Ranked nanobody variants against a Streptomyces biotin carboxyl carrier protein

The target is the biotin carboxyl carrier protein of acetyl-CoA carboxylase from Streptomyces.

Target sequence: MVHRLTERAEVMSVSRELQVVASPVVGTFHAAPPQPNASPFVAVGQSVREGDTLCIVEAQGLMNEIPAERAGVIAERLVDHGAPVEYGQPLFTIK

Starting nanobody, numbered sequentially rather than by an antibody scheme: EVQLVESGGGLVQPGGSLTLSCAASGFTFSRHTMAWYRQAPGKKRELVAGISRLGYTKYMDSVKGRFTISRDNAKNSVYLQMNSLRAEDTAVYYCAANSYLGGYTEYWGQGTLVTVSS

Computed backbone of the complex, before any changes:
């Protein structure tokens, strides 16, 4: 029974496409709010809901919060805080 | 239909203050980064101040400490408090809404004129 539930969970995890959150613009990646000593918006392993802010991409002087499009768990952050990003560049994966 | 309607422009002496307002309708205001731009005669339009949907602000260097951008999502409005005005602040000021998907200004207001002159 336990092995079958584990196999179902793994299959469900695999059959759930990873949500790839990509930058909508060329800009600068911010993992955290622009405040001193701010914690990142999210951490790997954190549950998020649709609309939760994952990061900011700063483009042409404007700060753009990037939301999760669906609920899930943060699997990876693919970009370092302060790094440049390109249009379409993956920022996070969500399982 | 989308509308961004600026108000509060006028003639003011150097060192004076004005508050610009922008009333928004026809889109989900609370999900947009909002900004004020300005354009003086013979100059390129420039970003003055921006405010993210969660309230994070950024200012051009020449207005830092003098201008404050704010938003009120319940009123679908964005504001620019302009203090210690100088002649070089004379311009048409535009309210703008940035599109998350395109990363560019999606909507523009018609503009309101600010003249700083003695």
């Amino acid at each position: 029974m336990v092995h079958r539930l584990t196999e179902r969970a793994e299959v469900m995890s695999v059959s759930r496409e990873l949500q790839v959150v990509a930058s909508p613009v060329v800009g600068t990646f911010h993992a955290a709010p622009p405040q001193p000593n701010a914690s990142p918006f999210v951490a790997v392993g954190q549950s998020v809901r649709e609309g939760d802010t994952l990061c900011i991409v700063e483009a042409q002087g404007l700060m753009n919060e990037i939301p999760a499009e669906r609920a899930g768990v943060i699997a990876e952050r693919l970009v370092d805080h302060g790094a440049p990003v390109e249009y379409g560049q993956p920022l996070f994966t969500i399982k | 239909e989308v509308q961004l309607v600026e108000s509060g422009g006028g003639l003011v002496q150097p060192g004076g203050s004005l508050t610009l307002s922008c009333a928004a309708s026809g889109f989900t205001f609370s999900r947009h980064t909002m900004a004020w731009y300005r354009q003086a005669p013979g100059k390129k339009r420039e970003l003055v101040a921006g405010i993210s949907r969660l309230g994070y602000t950024k200012y051009m260097d020449s207005v830092k400490g003098r201008f404050t951008i704010s938003r009120d999502n319940a009123k679908n409005s964005v504001y620019l408090q302009m203090n210690s005005l100088r002649a070089e602040d004379t311009a048409v000021y535009y309210c703008a809404a940035n599109s998350y998907l395109g990363g560019y200004t999606e909507y523009w207001g018609q503009g309101t004129l600010v003249t700083v002159s003695s």

All structures and binding outcomes here are computed predictions, and none has been measured in an experiment.

What happens when R53→W is made in CDR2 of the starting nanobody, the first parent? Computed binding goes down sharply. In the parent, R53 lies against the target's E65 and hydrogen-bonds to it through its own backbone. With tryptophan, no reliable binding arrangement emerges. A rigid, neutral ring probably suits this acidic neighbor less than a flexible, positive side chain does, and R53 stays.

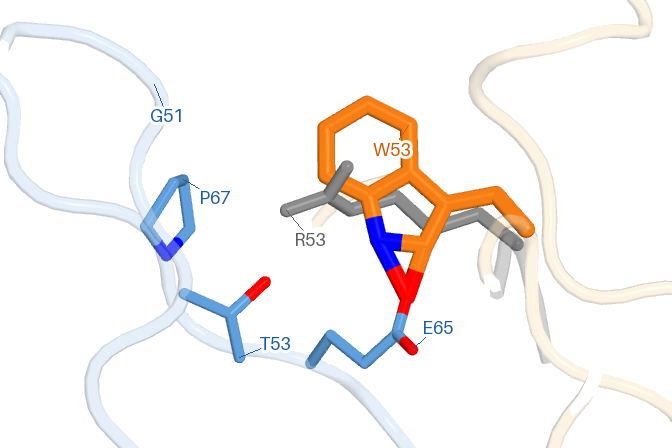
R53→W near target T53, E65 and P67, with the old side chain gray, the new one orange and target residues blue. Only one of the repeated predictions is pictured each time, with dashes for its possible hydrogen bonds; the text counts only contacts that most of the models share.

How does T33→Y in CDR1 compare with the parent? It scores far below and is set aside. Threonine touches the target's L62 and hydrogen-bonds to the backbone of M63, whereas the tyrosine candidate cannot be placed with confidence. A position so close to a target strand likely has no room for a ring.

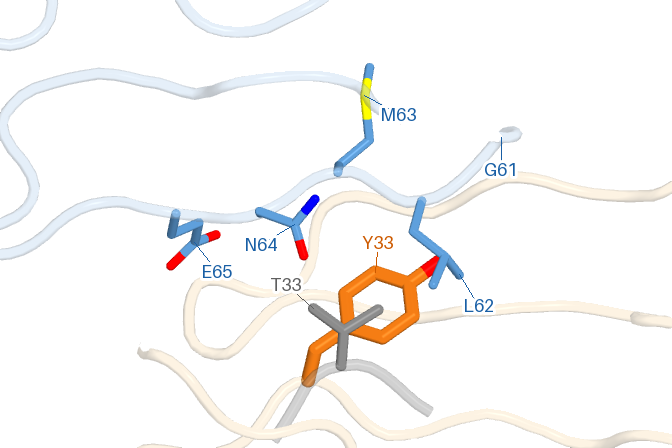
T33→Y beside target residues G61 through E65.

What is the effect of R53→Y in CDR2? The predicted effect is strongly negative, and the parent stands. The docking becomes uncertain, leaving no dependable counterpart to arginine's contacts with target E65. Tyrosine offers a hydroxyl for hydrogen bonding, but that apparently cannot make up for the lost charge and flexibility.

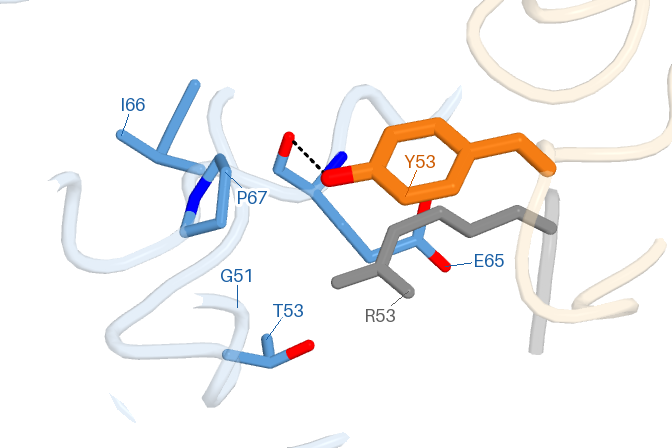
R53→Y with target T53, E65, I66 and P67.

Where does Y56→W, also in CDR2, rank? This candidate scores far below the parent and is dropped. Y56 rests on a nonpolar patch formed by the target's P33, P34, F41 and I56. Tryptophan yields no trustworthy complex, which suggests that its larger ring system does not fit the patch despite being hydrophobic.

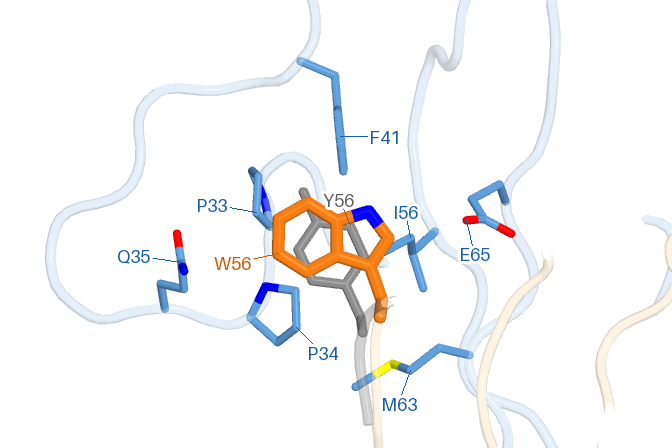
Y56→W among target P33, P34, F41 and I56.

What does T33→V do in CDR1? It is predicted to stabilize the complex, and this candidate becomes the parent. Valine gives up the hydrogen bond to the target's M63 backbone, keeps the contact with L62 and adds one with N64. It has threonine's branched shape with a methyl in place of the hydroxyl, so compact packing seems to matter more here than the hydrogen bond.

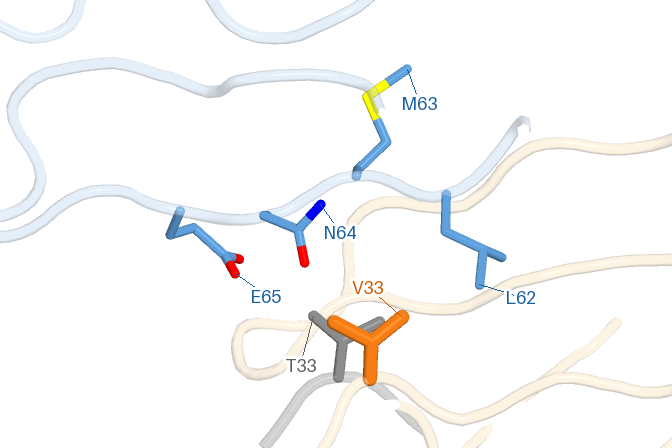
T33→V beside target L62, M63, N64 and E65.

How does the new parent respond to G103→T in CDR3? Computed binding stays about level. Glycine only grazes the target's V25 and Q60, while threonine settles against V25. Elsewhere, the binder's R53 stops packing against target E65. The gain and loss may offset each other, and the parent keeps its glycine.

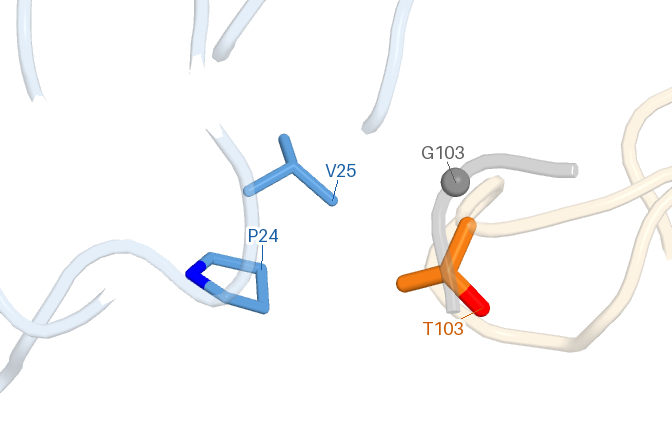
G103→T with target P24 and V25.

What follows from K58→Y in CDR2? The change is predicted to destabilize the complex severely and is not kept. The binder's K58 lies against the target's E58 and forms a salt bridge with it. Tyrosine cannot pair charges in this way, a plausible reason why the candidate has no well-defined position on the target.

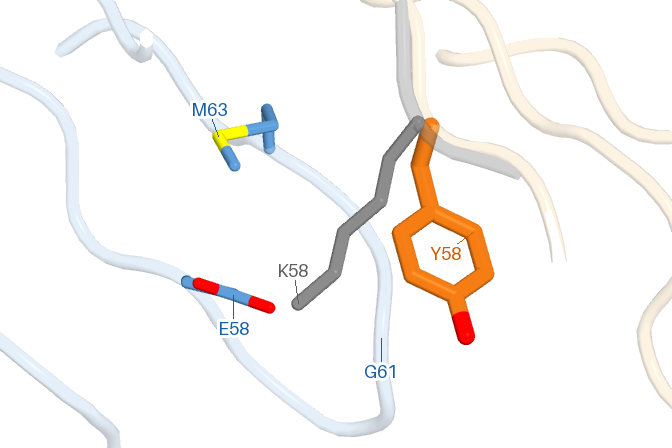
K58→Y laid onto the earlier design's pose, with target E58, G61 and M63.

How does S52→W in CDR2 fare? Computed binding goes far down, so serine remains. S52 tucks against the target's M63 and hydrogen-bonds to E65. Tryptophan removes the hydroxyl and adds a great deal of bulk, and either could explain why no convincing complex is modelled.

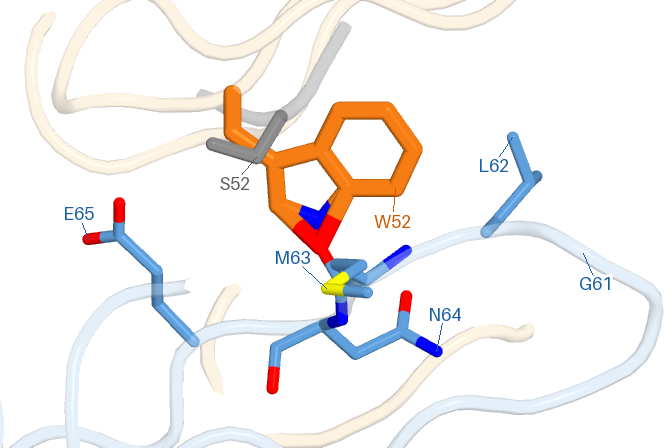
S52→W alongside target residues G61 through E65.

What does R53→N bring to CDR2? The predicted effect is heavily negative, and the change is discarded. In this parent, R53 engages target E65 through packing, a salt bridge and hydrogen bonds involving each residue's backbone. Asparagine leaves the binding mode unresolved. Since a small polar residue fares as poorly as the aromatics, bulk alone is an unlikely explanation, and arginine's reach or charge probably matters.

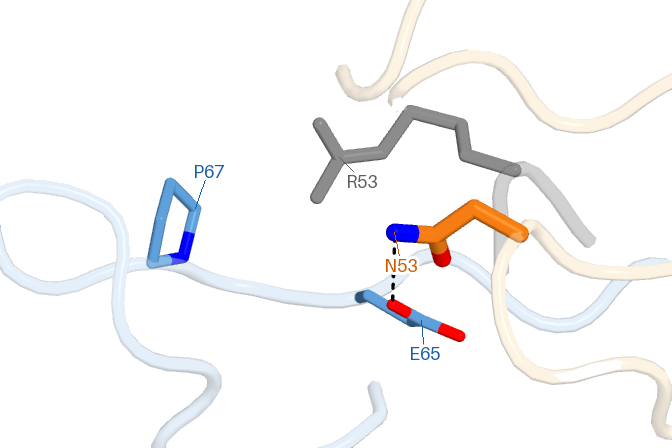
R53→N near target E65 and P67.

Which way, if any, does T57→L in CDR2 move computed binding? It goes down steeply, and T57 is retained. Threonine has no consistent contact with the target, yet the leucine candidate cannot be docked reliably. The contacts do not explain this, although T57 may help hold its neighbors Y56 and K58 in position.

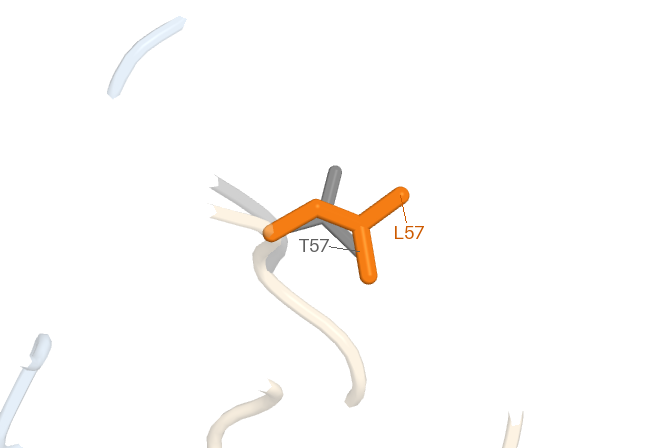
T57→L, with no target residue close enough to be drawn.

How does S52→A in CDR2 compare? It scores far below the parent and is not carried forward. Serine's contacts with target M63 and E65 give way to an uncertain placement of the whole binder. Alanine is essentially serine without its hydroxyl, so crowding is improbable, and the lost hydrogen bond to E65 is the likelier cause.

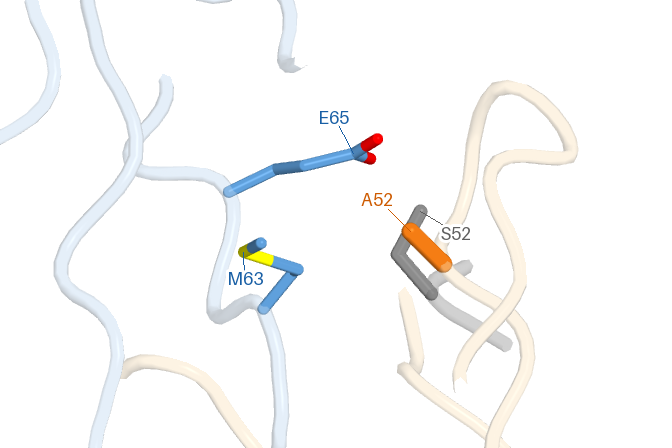
S52→A with target M63 and E65.

What comes of R31→D in CDR1? The predicted effect is positive, making this candidate the parent. Neither residue touches the target consistently, and the binder's R53 loses its packing against target E65, so direct contacts do not account for the gain. Reversing the charge might influence the loop's shape or the electrostatics around it.

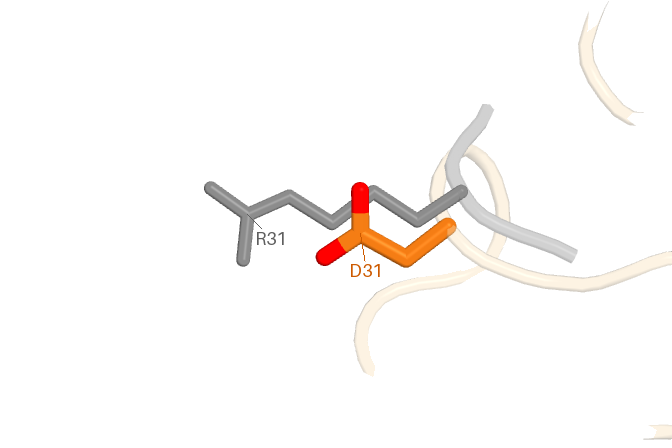
R31→D, with no target residue within drawing range.

What happens with N98→K in CDR3? Computed binding goes up by a wide margin, and this candidate takes over as parent. Like asparagine, lysine touches target L62, a leucine that its long hydrocarbon stem may suit better. Around it, the binder's V33, Y100 and L101 pick up contacts with the target's N64, V25 and P67 respectively, while R53 loses a hydrogen bond to the backbone of target E65. The benefit plausibly comes from seating CDR3 more fully on the target.

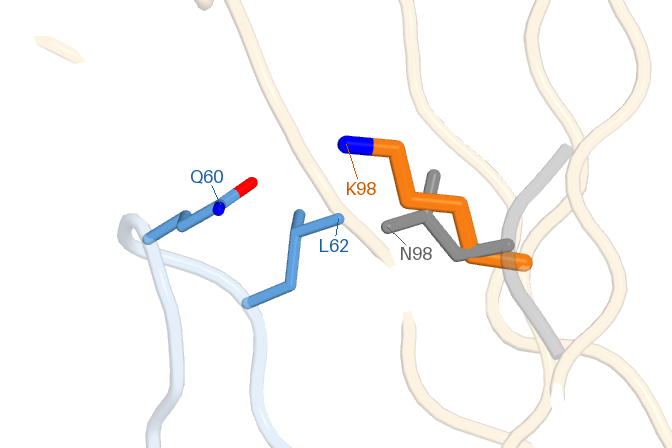
N98→K near target Q60 and L62.

Where does Y56→F in CDR2 rank? It scores about even with the parent, which keeps its tyrosine. Phenylalanine covers the same target residues, P33, P34, F41 and I56. The hydroxyl therefore looks dispensable, and, given the tryptophan result, the size of the ring appears to be what counts.

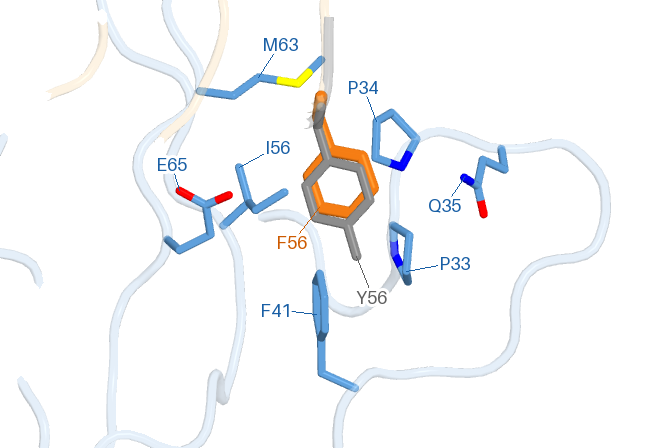
Y56→F among target P33, P34, F41 and I56.

What is the effect of S52→M in CDR2? It is predicted to destabilize the complex greatly and is dropped. Methionine touches the target's I56, M63 and E65 but lacks serine's hydrogen bond to E65. The surrounding interface also shifts: binder V33 trades target N64 for E65, binder A35 leaves target L62, and the backbone of binder L54 loses its hydrogen bond to E65. New hydrogen bonds from R53 to the target's T53 and G51 backbone evidently do not compensate. As with alanine and tryptophan, the result points to a need for a small hydroxyl-bearing residue.

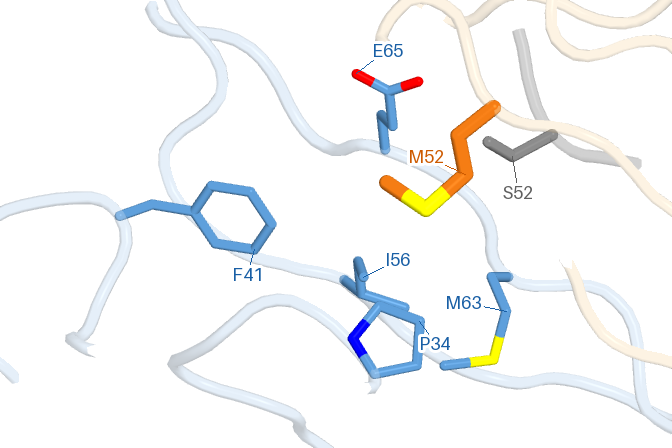
S52→M with target P34, F41, I56, M63 and E65.

How does Y100→M in CDR3 fare? It scores below the parent, so Y100 stays. Tyrosine spans the target's P24, V25 and N64, whereas methionine reaches only P24 and V25. A broad ring with a polar tip probably suits this partly nonpolar, partly polar surface better than a narrow, flexible chain.

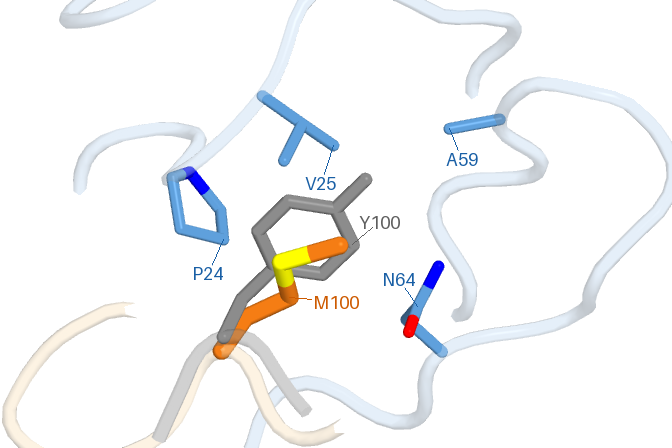
Y100→M near target P24, V25, A59 and N64.

The best design overall carries R31→D/T33→V/N98→K. Its predicted binding is far above that of the starting nanobody, and its interface is modelled with confidence.

Final sequence: EVQLVESGGGLVQPGGSLTLSCAASGFTFSDHVMAWYRQAPGKKRELVAGISRLGYTKYMDSVKGRFTISRDNAKNSVYLQMNSLRAEDTAVYYCAAKSYLGGYTEYWGQGTLVTVSS

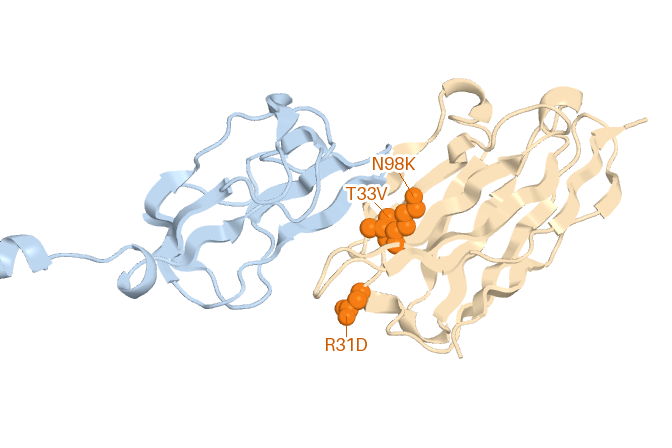
The whole final complex, with the target pale blue, the binder pale orange and side chains that differ from the start as orange spheres.

The predictions favor a binder that covers the target's strand from L62 to E65 with close-fitting side chains. Target L62 is surrounded by the binder's V33, A35, L47 and K98. Compact, nonpolar valine is preferred at 33, and the longer lysine is much preferred to asparagine at 98. To either side, a single aromatic ring at 56, tyrosine or phenylalanine, suits the target's P33, P34, F41 and I56, while tyrosine at 100 spans its P24, V25 and N64. Binder L101 adds a nonpolar contact with target P67.

The target's acidic residues call for polar partners in CDR2. The favored arrangement has serine at 52 hydrogen-bonding to target E65, supported by the backbones of R53 and L54, and lysine at 58 pairing with target E58. Away from the direct contacts, aspartate at 31 and threonine at 57 are favored for reasons that remain unclear.

The predictions argue against a bulky ring at 33, tryptophan at 56, methionine at 100, losing the hydroxyl at 52, and the neutral replacements tried at 53 and 58. Added contacts alone do not guarantee better computed binding, especially when they come at the cost of serine's hydrogen bond to target E65.